Nanobody substitutions against UPF0235 protein APZ41_010240

The target is UPF0235 protein APZ41_010240, from Acetobacteraceae.

Target sequence: MSGGRTLFPLAWRVVPEGLELRVRAQPKARRPGITGVVEGADGPRLRVAVSPAPEDGRATRAVVEALAEALRVPPSAITLLAGAASREKTFRIQGEAEGLAAVLEQWA

Starting nanobody, numbered sequentially rather than by an antibody scheme: QLQLVESGGGLVQAGGSLRLSCTASGSVFVMGWFRQGPGKEREFVAVIFISSGNTYYVDSVKGRFTISRDNAKNTLYLQMNSLKSEDTAVYYCAALDLSDLGQQYWGKGTRVTVSS

In silico complex, binder last:
């Protein structure tokens, strides 16, 4: 089972350096922030509302900043793995996995 | 190595109730129940997050099943009410241990049979 998909319906999974987090970005939002977990085509995603339009990487940078603030990690600890041109994005978040997961469970 | 031991399965008539139990040998981040019906893949039933107490259910059991935990006994419960024949399955306790790369652990399962 290690190295495969978890069967729990989580937006995140543990990886060697921290967590891998799946996100649904909602650009052009009036009230930025993490707003909950939504069902995506490939499972749950953390919905993150951000103010910028989805052009020139602005929405991605805003998502990184929102996640960094919520998880109390520097933005440099957050690496986009997939979805640069998509609202469905995947990030690697470097850090202590139990601490990161404890923050995320409030929206699970 | 984390161990999960289920109990409480059995034969029950439709409309009846059962309470499943699962005792964990150590601390975990998430515990939950999955089930596998005849000829089907294992499916998620319910989850509880240990620290917050937050719970989530598959739609087909909402309002009928309640997941809960007794911290003093390190025991997970699934109260199953208003049982239907579709609920017939082997029920598995599961847990995530985040300290070892998110290792997911499973019990051996307890059989629930709902007769009409």
């Amino acid at each position: 089972m290690s190295g495969g998909r978890t069967l729990f319906p989580l937006a995140w999974r543990v990886v060697p350096e921290g967590l891998e987090l799946r996100v649904r970005a909602q650009p052009k939002a009036r009230r930025p922030g993490i707003t909950g977990v939504v069902e995506g085509a490939d499972g749950p995603r953390l919905r993150v509302a951000v103010s910028p339009a989805p052009e020139d990487g602005r929405a991605t940078r805003a998502v990184v900043e929102a996640l960094a603030e919520a998880l109390r990690v520097p933005p440099s600890a957050i690496t986009l793995l997939a979805g640069a041109a998509s609202r469905e994005k995947t990030f690697r978040i470097q850090g202590e996995a139990e601490g990161l997961a404890a923050v995320l469970e409030q929206w699970a | 190595q984390l161990q999960l031991v289920e109990s409480g399965g059995g034969l029950v008539q439709a409309g009846g109730s059962l309470r499943l139990s699962c005792t964990a040998s150590g601390s975990v981040f998430v515990m939950g129940w999955f089930r596998q019906g005849p000829g089907k893949e294992r499916e998620f039933v319910a989850v509880i997050f240990i620290s917050s107490g937050n719970t989530y259910y598959v739609d087909s059991v909402k309002g009928r099943f309640t997941i809960s935990r007794d911290n003093a006994k390190n025991t997970l419960y699934l109260q199953m009410n208003s049982l239907k024949s579709e609920d017939t399955a082997v029920y598995y306790c599961a847990a995530l241990d985040l300290s070892d790369l998110g290792q997911q652990y499973w019990g051996k399962g307890t059989r629930v049979t709902v007769s009409s």

Every structure and binding outcome here comes from prediction, and nothing has been measured.

1. Problem: The starting binder is the first reference. Its Phe29, in CDR1, rests against target Trp12, Ala101, Ala102 and Glu105, while its Gly102, in CDR3, grazes target Val14. What do F29V and G102Y do together? Solution: They bring a predicted loss, with no reliable placement of the binder. Valine may cover too little of the largely nonpolar patch, or tyrosine may crowd its surroundings; this variant cannot separate the two.

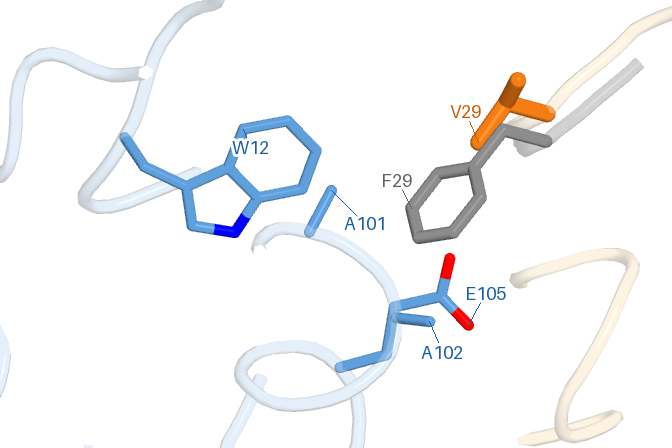
F29V, with the old side chain in gray, the new one in orange, and target Trp12, Ala101, Ala102 and Glu105 in blue. In every panel, a dashed line is a polar contact in that particular model; the text follows the consensus of the predictions, so the two can differ.

2. Problem: Binder Ala94, at the base of CDR3, touches target Phe8. How does A94L fare? Solution: The predicted loss is large, and the binding arrangement becomes uncertain. A space that fits a methyl group beside the ring probably cannot hold leucine.

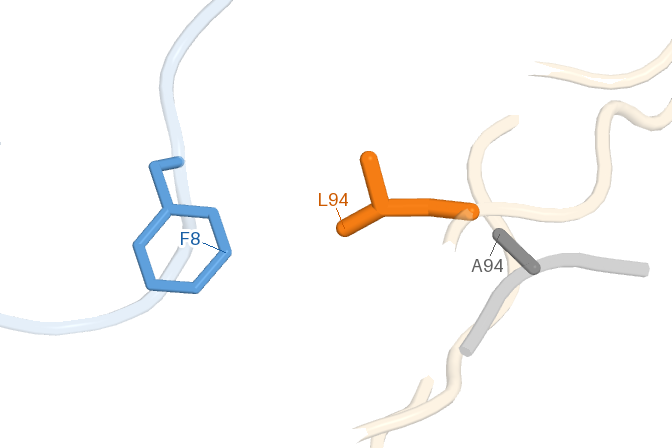
A94L beside target Phe8.

3. Problem: Binder Val30, in CDR1, contacts target Phe8, and binder Gly102 only brushes target Val14. What follows from V30L with G102T? Solution: The pair gives a predicted gain and becomes the reference. Leu30 reaches target Phe8 and Leu10, and Thr102 settles against target Val14. Binder Phe44 also meets target Phe8, and binder Asn54 hydrogen-bonds to the backbone of target Gln106. However, binder Leu98 loosens from target Trp12 and Glu98, and binder Asp100 approaches that like-charged glutamate. Fuller nonpolar packing may outweigh these costs, though neither substitution can be credited alone.

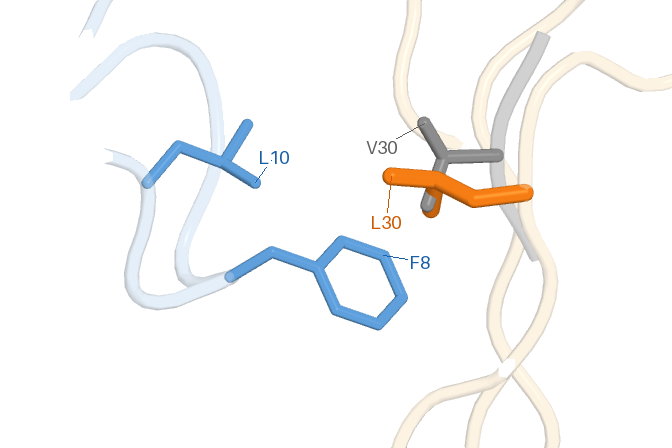
V30L with target Phe8 and Leu10.

4. Problem: Binder Ser99, in CDR3, has only glancing contact with target Glu98. Does S99G matter? Solution: The prediction is essentially unchanged, so serine stays. Glycine is just as marginal a contact, suggesting that the hydroxyl contributes little.

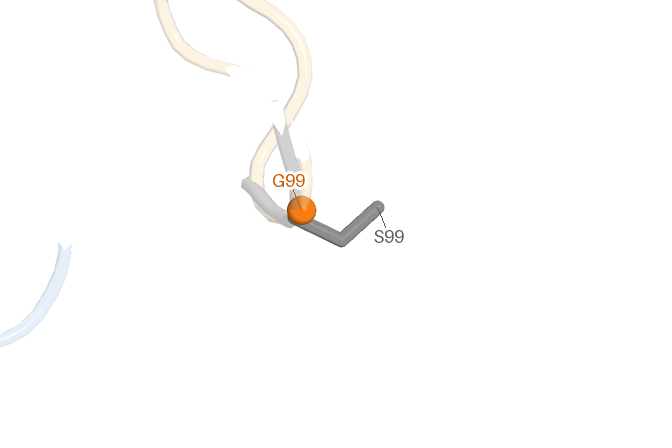
S99G, with no target residue near enough to draw.

5. Problem: Binder Ser51, in CDR2, hydrogen-bonds to Glu105 on a target helix. What comes of S51N? Solution: A predicted gain makes this variant the reference. Asn51 bonds to the same glutamate. Its longer amide might meet the carboxylate more comfortably, but the contacts alone do not explain the gain.

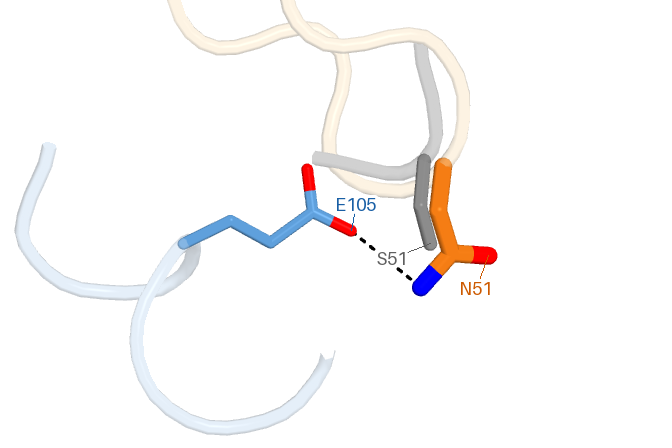
S51N beside target Glu105.

6. Problem: Binder Leu98, in CDR3, now just skims target Glu98. What is the effect of L98V? Solution: Predicted binding holds level, and the reference stands. Valine skims the same residue, so side-chain length seems unimportant in this setting.

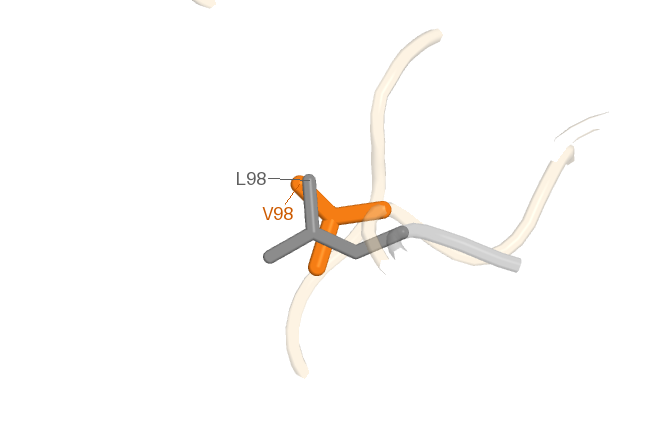
L98V, with no target residue within drawing range.

7. Problem: Binder Leu30 in CDR1 and Leu96 in CDR3 both lie against target Phe8. How does L30S combined with L96R compare? Solution: It suffers a large predicted loss and yields no dependable model of the complex. Polar and charged groups are probably poor substitutes for leucines around an aromatic ring, although the pair does not reveal each one's share.

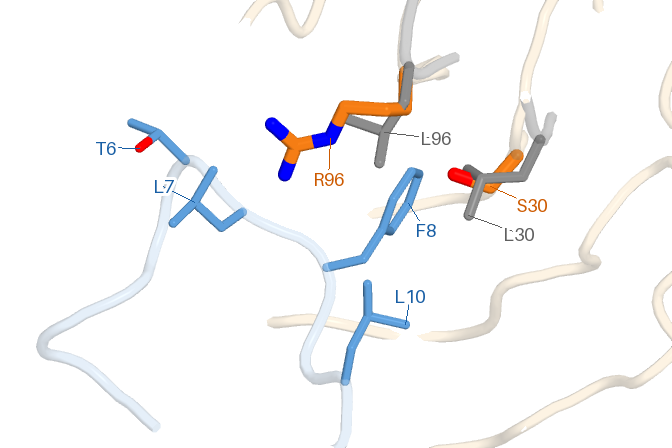
L96R and L30S with target Thr6, Leu7, Phe8 and Leu10.

8. Problem: What does L30S do alone, replacing that binder leucine on target Phe8? Solution: This too is a large predicted loss. Ser30 hardly reaches the ring, binder Phe29 leaves target Ala102, and binder Gln104 shifts its hydrogen bond from the side chain of target Thr6 to the backbone. The substitution is damaging by itself, probably because it strips nonpolar cover from the ring.

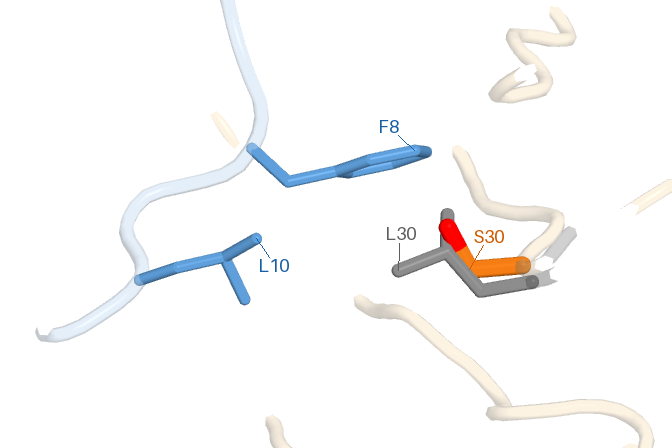
L30S with target Phe8 and Leu10.

9. Problem: Binder Asp97, in CDR3, makes no lasting contact with the target. What happens when D97R reverses its charge? Solution: The result is a predicted gain, carried forward as the reference. Arg97 has no consistent partner either, but binder Tyr56, Leu96 and Leu98 gain contacts with target Glu39, Thr6 and Glu98, respectively, while binder Phe29 leaves target Ala102. Binder Asp100 no longer sits close to target Glu98. The benefit is plausibly indirect, through a shifted, less negative loop near an acidic part of the target.

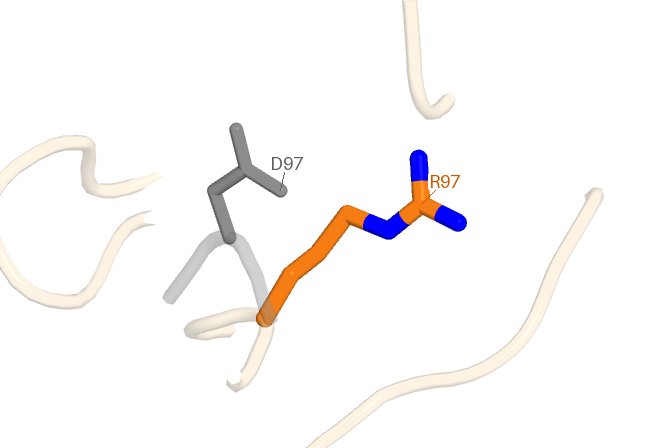
D97R, with no target residue close enough to show.

10. Problem: Binder Gln103, later in CDR3, also lacks a regular target partner. How does Q103K turn out? Solution: Neither a gain nor a loss is predicted, and glutamine is retained. Lysine finds no stable contact, suggesting that added positive charge does not help everywhere in the loop.

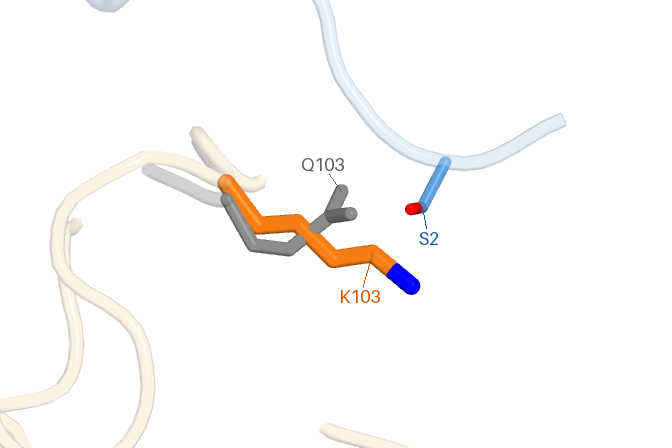
Q103K with target Ser2.

11. Problem: Binder Leu96 now presses against target Thr6 and Phe8. What does L96A change? Solution: A large predicted loss follows. Alanine scarcely reaches target Phe8, and binder Gln104 trades its hydrogen bond to the target Thr6 side chain for backbone bonds. Binder Ser52 also loses a hydrogen bond to target Glu105. The short side chain likely leaves a gap beside the ring that unsettles the wider interface.

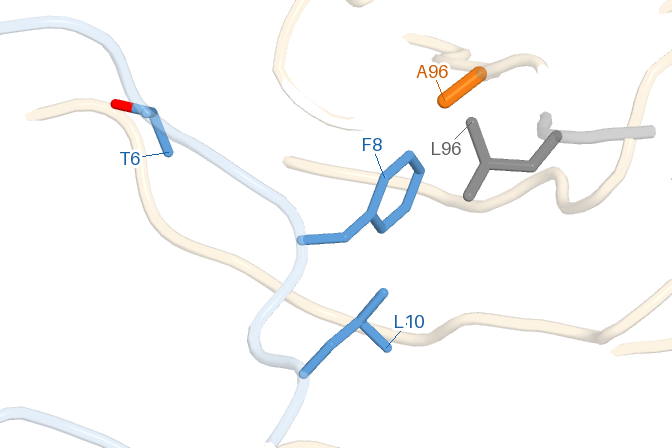
L96A with target Thr6, Phe8 and Leu10.

12. Problem: Binder Phe49, in CDR2, lies across target Glu105 and Ala108. Where does F49I lead? Solution: It leads to a predicted loss. Isoleucine touches both residues, but binder Asn54 loses its hydrogen bond to the backbone of target Glu105. The flat ring may seat this loop against the helix end better than a branched chain does.

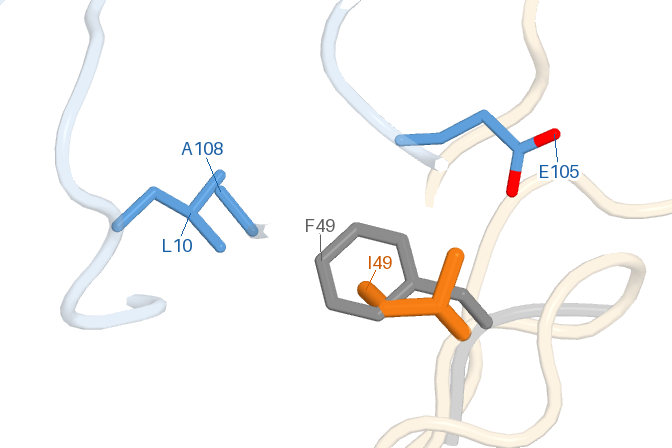
F49I with target Leu10, Glu105 and Ala108.

13. Problem: Binder Gly32, just after CDR1, lightly touches target Phe8. What results from G32I? Solution: The variant shows a large predicted loss. Ile32 does pack against the ring, but binder Leu96 loses its contact with target Thr6, and binder Gln104 its hydrogen bond to that residue. The added bulk probably displaces this target loop, so a new contact need not mean a better fit.

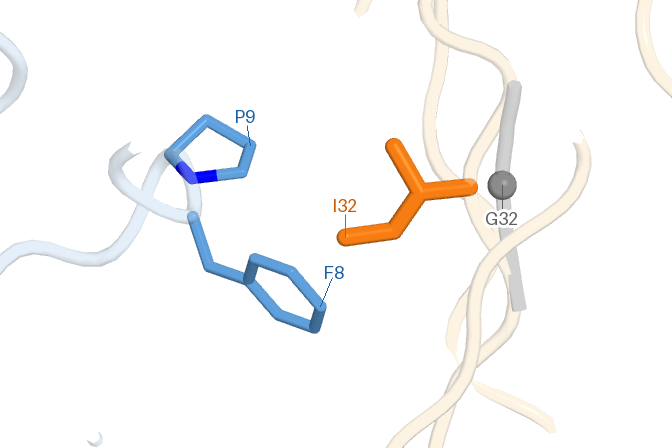
G32I with target Phe8 and Pro9.

14. Problem: In the current reference, binder Asn51 only grazes target Glu105, while binder Leu96 contacts target Thr6 and Phe8. What about N51F with L96R? Solution: Together they cause a large predicted loss. Phe51 leans on target Glu105, but neighboring binder Ser52 loses backbone-mediated hydrogen bonds to it. Arg96 keeps only the contact with target Phe8, and a new salt bridge from binder Glu41 to target Arg5 does not compensate. Charge beside the ring, disturbed CDR2 bonding, or both could be responsible.

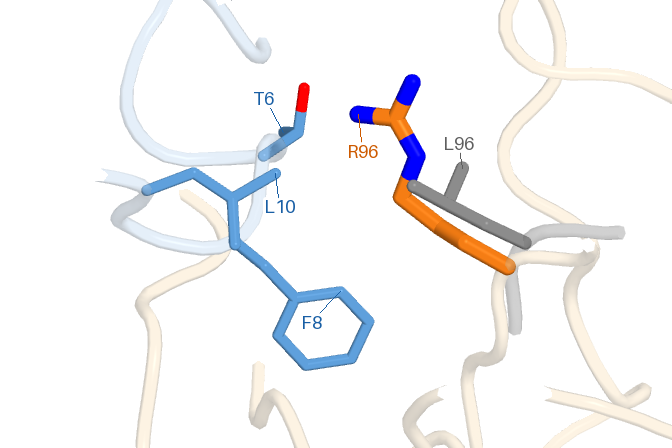
L96R with target Thr6, Phe8 and Leu10.

15. Problem: Binder Thr102 sits against Val14 on a target strand. Does T102D alter the outcome? Solution: The prediction stays about even, leaving the reference in place. Aspartate brushes target Gly4, Arg5 and Val14, and binder Tyr56 stops packing against target Glu39. Close packing at binder position 102 appears dispensable.

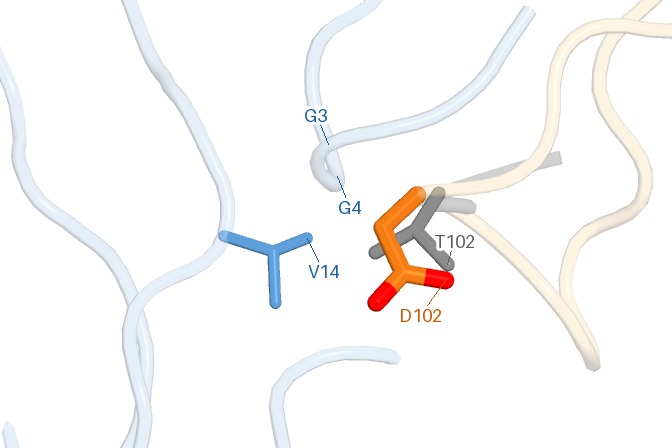
T102D with target Gly3, Gly4 and Val14.

16. Problem: T102S removes a methyl group from the same binder threonine beside target Val14. What is the result? Solution: Again no clear change is predicted, and threonine stays. Serine makes faint contact with target Gly4 and Arg5, and binder Tyr56 loses the same packing. This looks like a tolerant edge of the interface.

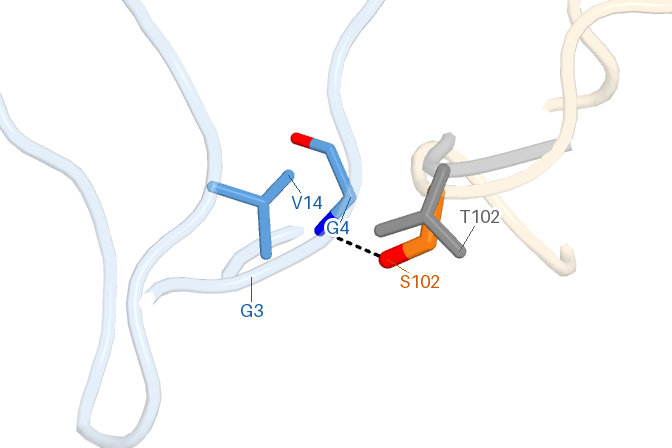
T102S with target Gly3, Gly4 and Val14.

17. Problem: Binder Leu96 contacts target Thr6 and Phe8. How does its isomer perform in L96I? Solution: It is predicted to roughly match the reference, which is kept. Isoleucine preserves both contacts, and binder Leu101 picks up target Ala97. Given the result with alanine, nonpolar bulk seems to matter more here than exact branching.

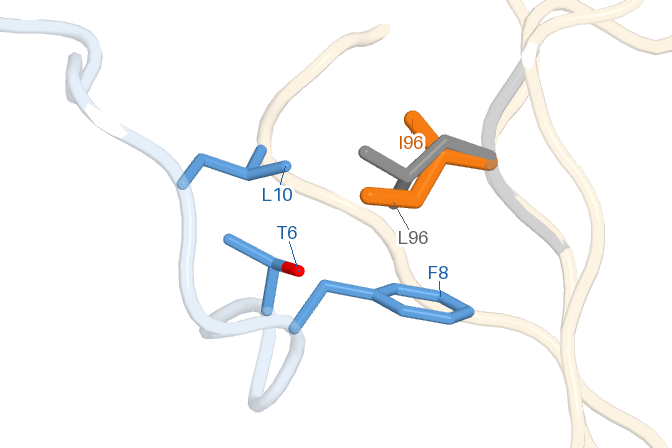
L96I with target Thr6, Phe8 and Leu10.

The best-ranked design is variant 9, which carries V30L, S51N, D97R and G102T and shows a large predicted gain over the start, with a confidently modelled interface.

Its sequence: QLQLVESGGGLVQAGGSLRLSCTASGSVFLMGWFRQGPGKEREFVAVIFINSGNTYYVDSVKGRFTISRDNAKNTLYLQMNSLKSEDTAVYYCAALRLSDLTQQYWGKGTRVTVSS

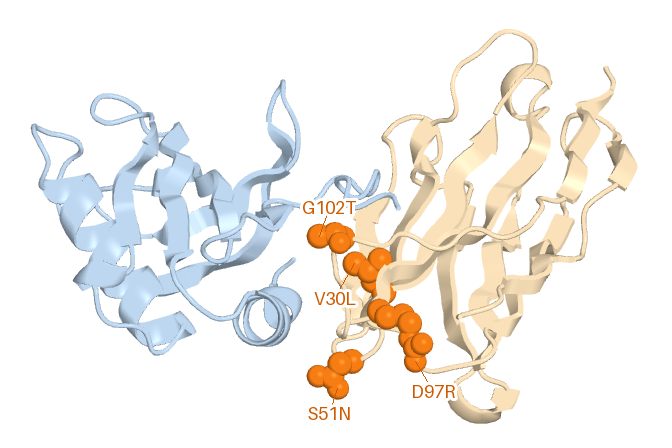
The whole final complex, with the target in pale blue, the binder in pale orange, and side chains that differ from the start as orange spheres.

The predictions favor, above all, a snug nonpolar pocket for target Phe8, lined by binder Leu30, Phe34, Phe44, Val47, Ala94 and Leu96. They favor leucine at binder position 30, leucine or isoleucine at 96, and small residues at 32 and 94. Alongside the pocket, binder Gln104 hydrogen-bonds to target Thr6 and the backbone of target Leu7.

Along the target helix, the models favor aromatic binder Phe49 and probably Phe29, with asparagine at binder position 51 and hydrogen bonds from binder Ser52 and Asn54 around target Glu105. In CDR3, arginine is preferred to aspartate at 97, while 98, 99, 102 and 103 tolerate the single substitutions tried. The changes to avoid, on these predictions, are shrinking the pocket's leucines or making them polar, crowding its small positions, and removing the rings that face the helix.